# Side-chain changes in a minibinder against a mycobacterial STAS domain protein

The target is a STAS domain-containing protein from Mycobacteriaceae. Its site combines loops bearing acidic and hydrophobic side chains with an adjoining helical surface, and the 68-residue binder meets it mainly through its third helix.

Target sequence: MSVIDQNASRFAARTKSGVISLFSSTDDTARFTAHWHRPSAVLVRAAGEIDAVNARHLVEYATRYLDGHRTLVLDLQGLQFFGTDGLVALDQIRRHCAVQGIEWSVVPGRAVTKLLDISGDSSTFPLSDSIPDVWRKLAL

Starting binder: SPPLRRLLREVASFLADVDNATGEAFRRLMGKIEALIKVSPKADLRLLSRRRLAVFLEFTLARRRAAQ

In silico complex, binder last:
């Protein structure tokens, strides 16, 4: 575990009830944040680029703070690049949520939408148009 | 690096004639890209990831055009 990973973990523990900023190493072109929203939802935002270097980090940060009773909202709107490694990561997150009984939703943004449309995976994942739309659906 | 430059030329050639590309040629090229990713330093992984994505997208779109 790198010093950066250890620092991110300690920061997350200190702000569990609020907003948490997670940061990958300096060799990574992606930034991740987590926010506890409502008693049972975690919102994970990713910005930058998801590629072969960092796709595993997307999985790690999306699943690290779940306890089987939480809802996951994955906000990918800040991604400028989303490669096929990202698609594999989404599938891993999908399987994790299914096994753990976690309800989840993805707000894909432009880069992710393009890949999902072309790959034929637009219905594979629980997509929403916006964060407000996700919150409306979950309130039901 | 010489192996990276060779692969980039292969990718460029594949994409230039993607409408005539076969599934076999696609799988072979994707395998070469994946093999190079396994042995490449982090500095090259971003470029290789972009090329893998381009090959995947353009071949898939070309097949869809052929099926219409």
């Amino acid at each position: 575990m790198s010093v950066i990973d250890q620092n991110a973990s300690r920061f997350a523990a200190r702000t569990k009830s609020g907003v948490i900023s997670l940061f990958s190493s300096t060799d990574d072109t992606a930034r991740f944040t987590a926010h506890w929203h409502r008693p049972s939802a975690v919102l994970v935002r990713a910005a930058g680029e998801i590629d072969a270097v960092n796709a595993r980090h997307l999985v790690e940060y999306a699943t690290r703070y779940l306890d089987g009773h939480r809802t996951l909202v994955l906000d990918l709107q800040g991604l400028q690049f989303f490669g096929t490694d990202g698609l594999v990561a989404l599938d891993q997150i999908r399987r994790h949520c299914a096994v753990q009984g976690i309800e989840w939703s993805v707000v894909p943004g432009r880069a992710v939408t393009k890949l999902l449309d072309i790959s034929g995976d637009s219905s594979t994942f629980p997509l929403s148009d916006s964060i407000p739309d996700v919150w409306r659906k979950l309130a039901l | 690096s010489p192996p990276l430059r060779r692969l980039l030329r292969e990718v460029a050639s594949f994409l230039a004639d993607v409408d005539n590309a076969t599934g076999e040629a696609f799988r072979r090229l994707m395998g070469k890209i994946e093999a190079l990713i396994k042995v490449s330093p982090k500095a090259d992984l971003r470029l290789l990831s972009r090329r893998r994505l381009a090959v995947f997208l353009e071949f898939t779109l070309a097949r869809r055009r052929a099926a219409q």

Nothing here was measured: all structures and outcomes are computed predictions. Each round is compared with the working design, meaning the best one so far.

## Round 1: Position 53

Threonine goes in place of the binder's Leu53, which rests against target Phe81 and Gly83. Predicted binding is greatly improved, and this becomes the working design. Threonine keeps both contacts and adds a hydrogen bond to the backbone of target Thr84, which probably explains the gain. Nearby, binder Arg50 gains a salt bridge to target Asp51.

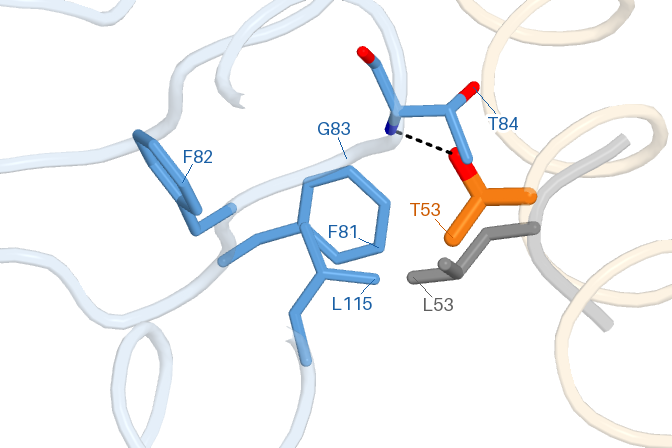
Threonine (orange) in place of binder Leu53 (gray), with target residues including Phe81, Gly83 and Thr84 in blue. Here and below, any dashes link polar atoms that lie close in one sampled model; the discussion ignores those that don't recur across predictions.

## Round 2: Position 42

The change is histidine in place of binder Lys42, which only grazes target Asp27 and Val53. Predicted binding is unchanged, so lysine stays. Histidine just brushes target Val53, suggesting that neither side chain contributes much.

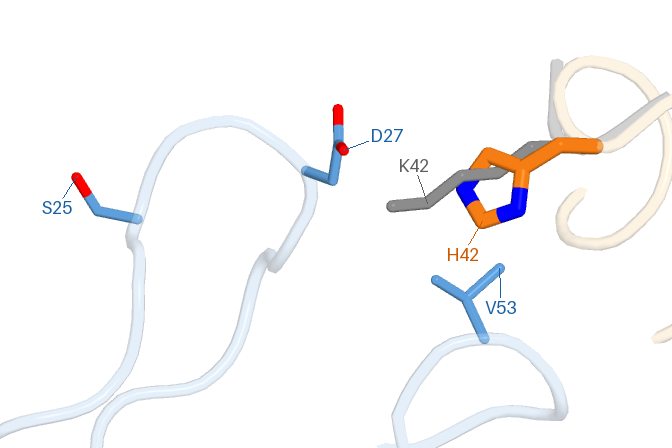
Histidine in place of binder Lys42, near target Asp27 and Val53.

## Round 3: Position 60

Valine is tried in place of binder Thr60, which lies against target Ile118. The swap is predicted to be neutral and is not kept. Similar in shape, valine makes the same contact, so the hydroxyl seems dispensable here.

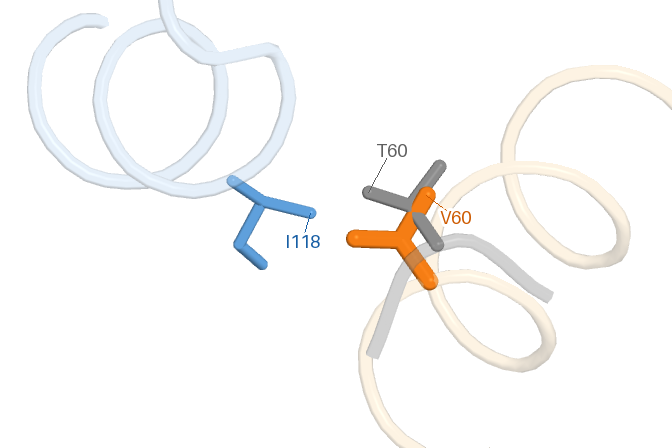
Valine in place of binder Thr60, beside target Ile118.

## Round 4: Positions 52 and 57

The binder takes histidine in place of Arg52, which forms a salt bridge with target Asp85, and serine in place of Leu57, which touches target Ile118. The result is a better predicted binder, and both changes carry forward.

His52 gives up the salt bridge to pack against and hydrogen-bond with target Thr84, while Ser57 still reaches target Ile118. A closer fit of the shorter side chains may help, but neither can be credited alone.

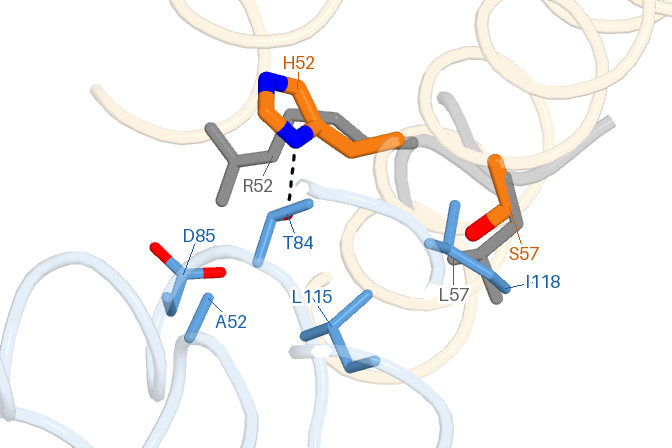
Histidine and serine in place of binder Arg52 and Leu57, with target Thr84, Asp85 and Ile118.

## Round 5: Positions 53 and 57

Next come isoleucine in place of binder Thr53, which contacts target Phe81 and Gly83 and hydrogen-bonds to Thr84, and glutamine in place of binder Ser57, beside target Ile118. By the model, this variant is far less likely to bind, and it is dropped. It cannot be placed reliably on the target. Losing threonine's hydroxyl is a plausible cause, though glutamine may also fit poorly.

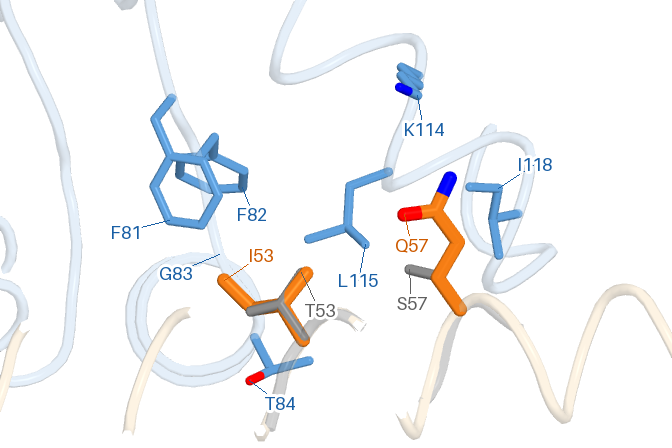
Isoleucine and glutamine in place of binder Thr53 and Ser57, overlaid on the earlier pose near target Thr84 and Ile118.

## Round 6: Positions 42 and 53

This round puts tyrosine in place of binder Lys42, now against target Val53, and aspartate in place of binder Thr53, the partner of target Thr84. Predicted binding is reduced, and neither is kept. Tyrosine scarcely reaches target Val53. Aspartate preserves the hydrogen bonds to target Thr84 but sits near target Asp85, so charge repulsion may contribute, although the changes are not separated.

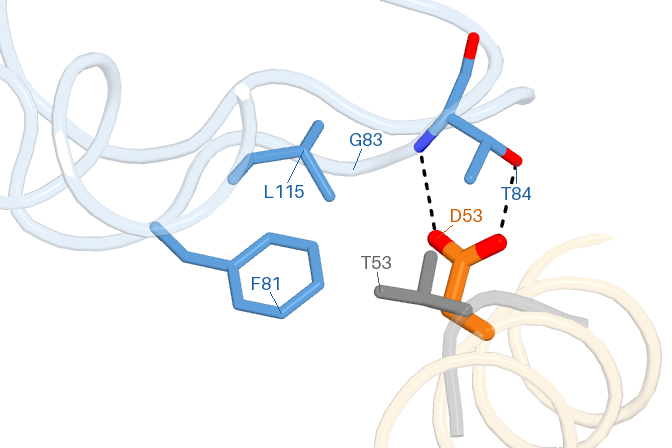
Aspartate in place of binder Thr53, with target Phe81, Gly83 and Thr84.

## Round 7: Positions 45 and 49

The binder receives isoleucine in place of Leu45 and aspartate in place of Ser49. The leucine touches target Val53, while the serine contacts target Asp51 and hydrogen-bonds to the target's Asp85 and Ala52 backbone. The variant is predicted to bind much more weakly and is set aside.

Isoleucine retains leucine's contact, but aspartate brings a negative charge close to target Asp85, and binder Thr53 loses its bond to the target's Thr84 side chain. Repulsion is the likelier cause, though isoleucine may share the blame.

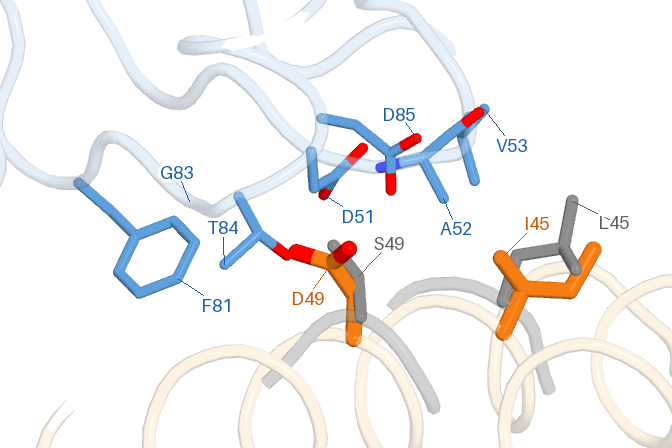
Isoleucine and aspartate in place of binder Leu45 and Ser49, with target Asp51, Val53 and Asp85.

## Round 8: Position 45

Alanine goes in place of binder Leu45, which leans on target Val53. This is predicted to be advantageous and joins the working design. Alanine only skims target Ala52 and Val53, and binder Ser49 loses its hydrogen bond to target Asp85. Leucine's bulk appears unnecessary, but the contacts do not explain the gain.

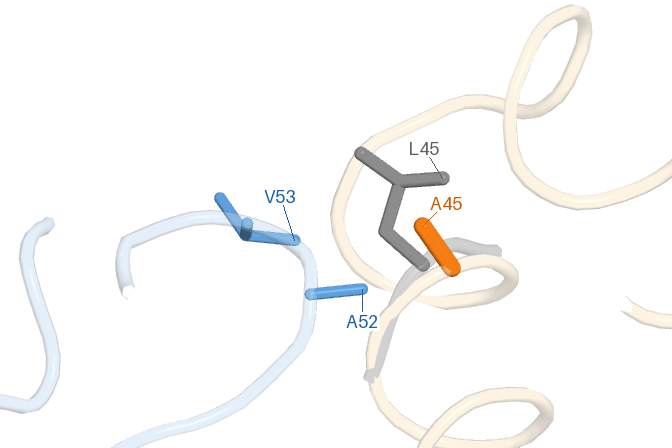
Alanine in place of binder Leu45, near target Ala52 and Val53.

## Round 9: Position 46

Glutamine is tried in place of binder Arg46. On the target, this arginine forms salt bridges with Asp28 and Asp51, hydrogen-bonds to Thr29 and lies against Thr29 and Val53. Predicted binding is sharply reduced, so arginine stays. No dependable bound arrangement emerges, probably because the shorter, neutral glutamine cannot replace those salt bridges.

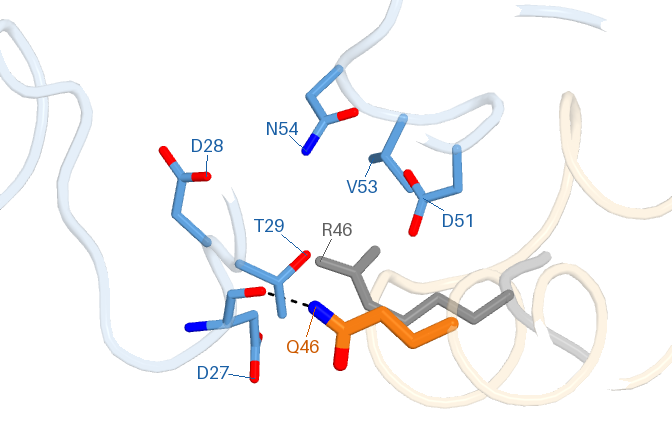
Glutamine in place of binder Arg46, with target Asp28, Thr29 and Asp51.

## Round 10: Position 64

Here tyrosine stands in place of binder Arg64, which touches target Ile118 and hydrogen-bonds to the target backbone at Asp117 and Ile118. Predicted binding is about the same, and arginine remains. Tyrosine keeps only the bond to Ile118, suggesting that the other contacts are not essential.

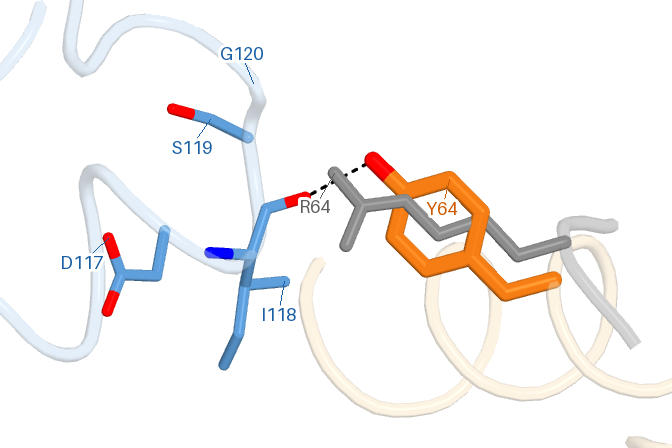
Tyrosine in place of binder Arg64, beside target Asp117 and Ile118.

## Round 11: Positions 50 and 57

The changes are methionine in place of binder Arg50, which pairs with target Glu49 and rests on Phe81, and alanine in place of binder Ser57, next to target Ile118. This is a far poorer predicted binder and is discarded.

Alanine still touches target Ile118, but methionine finds no lasting partner. Binder Leu8 and Val11 now meet target Phe81, suggesting a shifted binding mode. The lost salt bridge is a likely cause, though it is not tested alone.

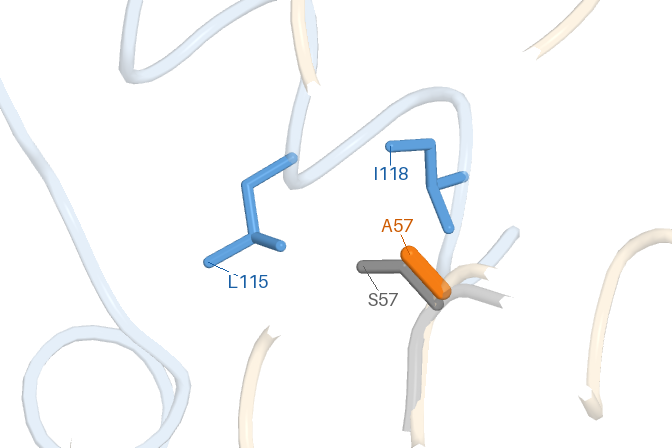
Alanine in place of binder Ser57, with target Leu115 and Ile118.

## Round 12: Positions 26 and 52

The binder gets histidine in place of Phe26, a second-helix residue without stable target contact, and lysine in place of His52, which bonds to target Thr84. The pair is predicted to be tolerated without benefit and is not adopted. His26 also stays off the target, while Lys52 forms a salt bridge with target Asp85, perhaps offsetting the lost histidine contacts.

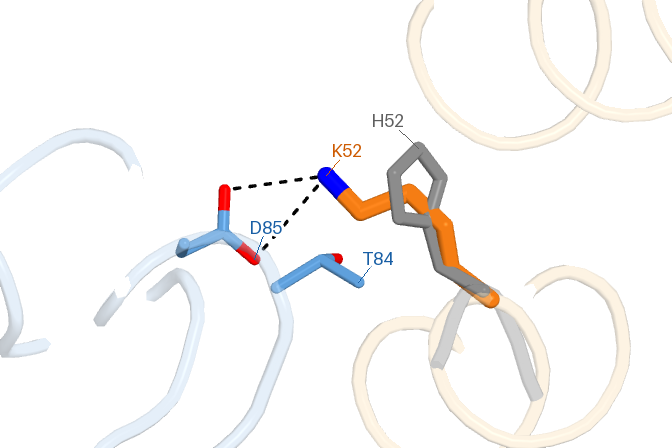
Lysine in place of binder His52, near target Thr84 and Asp85.

## Round 13: Position 57

Threonine goes in place of binder Ser57, which contacts target Ile118. Predicted binding holds level, and serine stays. Threonine touches the same residue, so its extra methyl apparently adds little.

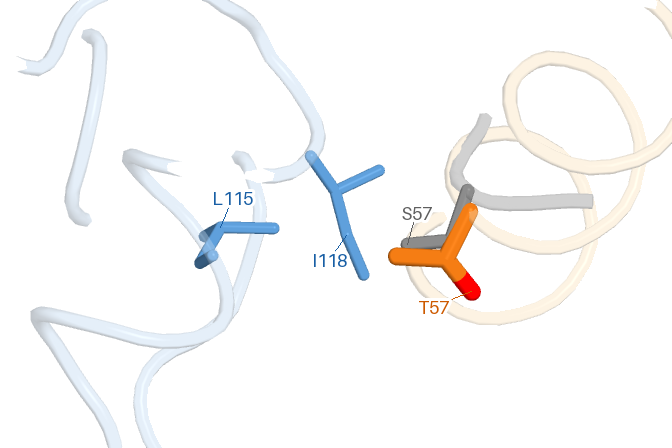
Threonine in place of binder Ser57, with target Leu115 and Ile118.

## Round 14: Position 61

Methionine is tried in place of binder Leu61, another neighbor of target Ile118. The model finds this about as likely to bind, and leucine is retained. Methionine preserves the contact, so either hydrophobic side chain seems to serve.

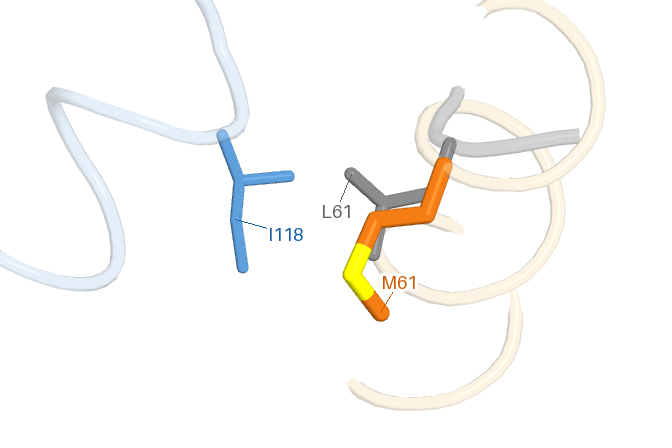
Methionine in place of binder Leu61, beside target Ile118.

## Round 15: Positions 43 and 63

The binder takes glutamate in place of Ala43 and lysine in place of Arg63, neither of which consistently touches the target. Predicted binding is unchanged, and the working design stands. The new side chains also lack stable target contacts, which probably explains the result.

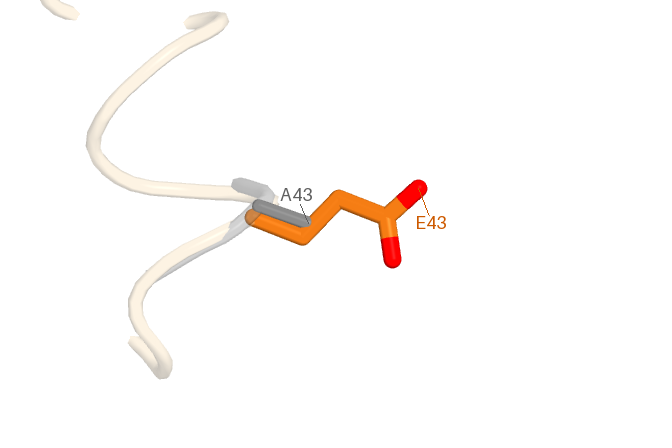
Glutamate in place of binder Ala43, with no target residue close enough to draw.

## Round 16: Positions 49 and 61

Lysine goes in place of binder Ser49, which nestles against target Asp51 and Ala52 and bonds to the latter's backbone, and alanine in place of binder Leu61, on target Ile118. The combination is predicted to be severely damaging and is dropped. The model finds no convincing placement. Lysine may be too large for serine's niche, and alanine may give up useful packing.

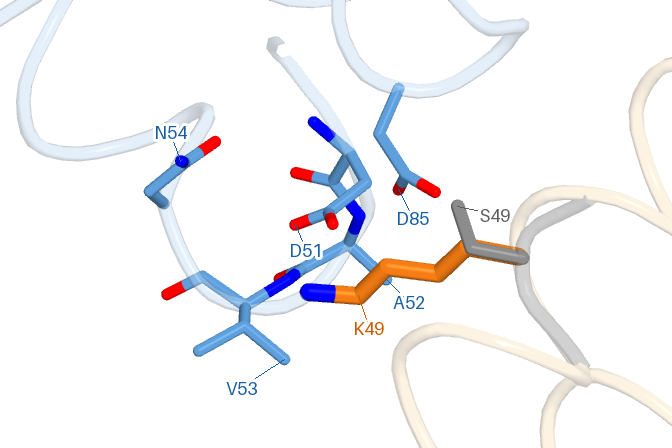
Lysine in place of binder Ser49, overlaid on the earlier pose near target Asp51, Ala52 and Asp85.

## What the predictions favor

The best design overall comes from round 8 and differs from the start by Ala45, His52, Thr53 and Ser57. It is predicted to bind far more tightly than the start, with a confidently modelled interface.

Its sequence: SPPLRRLLREVASFLADVDNATGEAFRRLMGKIEALIKVSPKADARLLSRRHTAVFSEFTLARRRAAQ

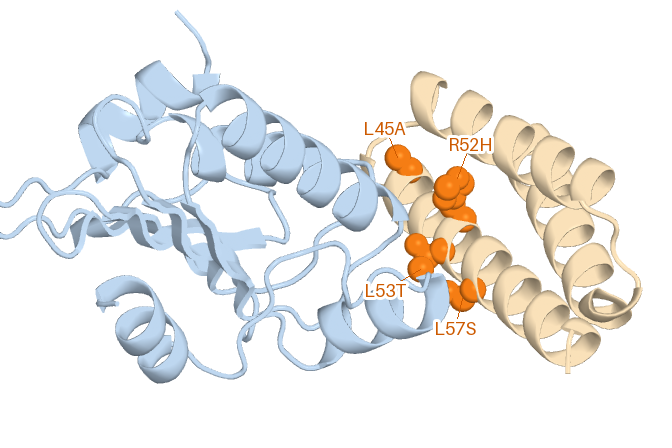
The final complex, with the target pale blue, the binder pale orange and the changed side chains as orange spheres.

Facing the target's acidic loops, the predictions favor arginine at binder position 46, reaching target Asp28 and Asp51, and probably at position 50, reaching target Glu49. In the center they favor small hydroxyl side chains that bond to the target backbone: binder Thr53 most clearly, and apparently Ser49. Alanine is preferred to leucine at binder position 45, while histidine or lysine suits position 52.

Farther along, binder Phe56, never varied, covers target Thr84, Leu115 and Ser119. Binder positions 57, 60, 61 and 64 surround target Ile118 and tolerate the single changes tried, all of which keep contact with it.

The predictions argue against removing the charge of binder Arg46. From paired changes, they also caution against losing binder Arg50, putting bulky side chains at binder positions 49 and 53, or placing an acid at either, close to target Asp85.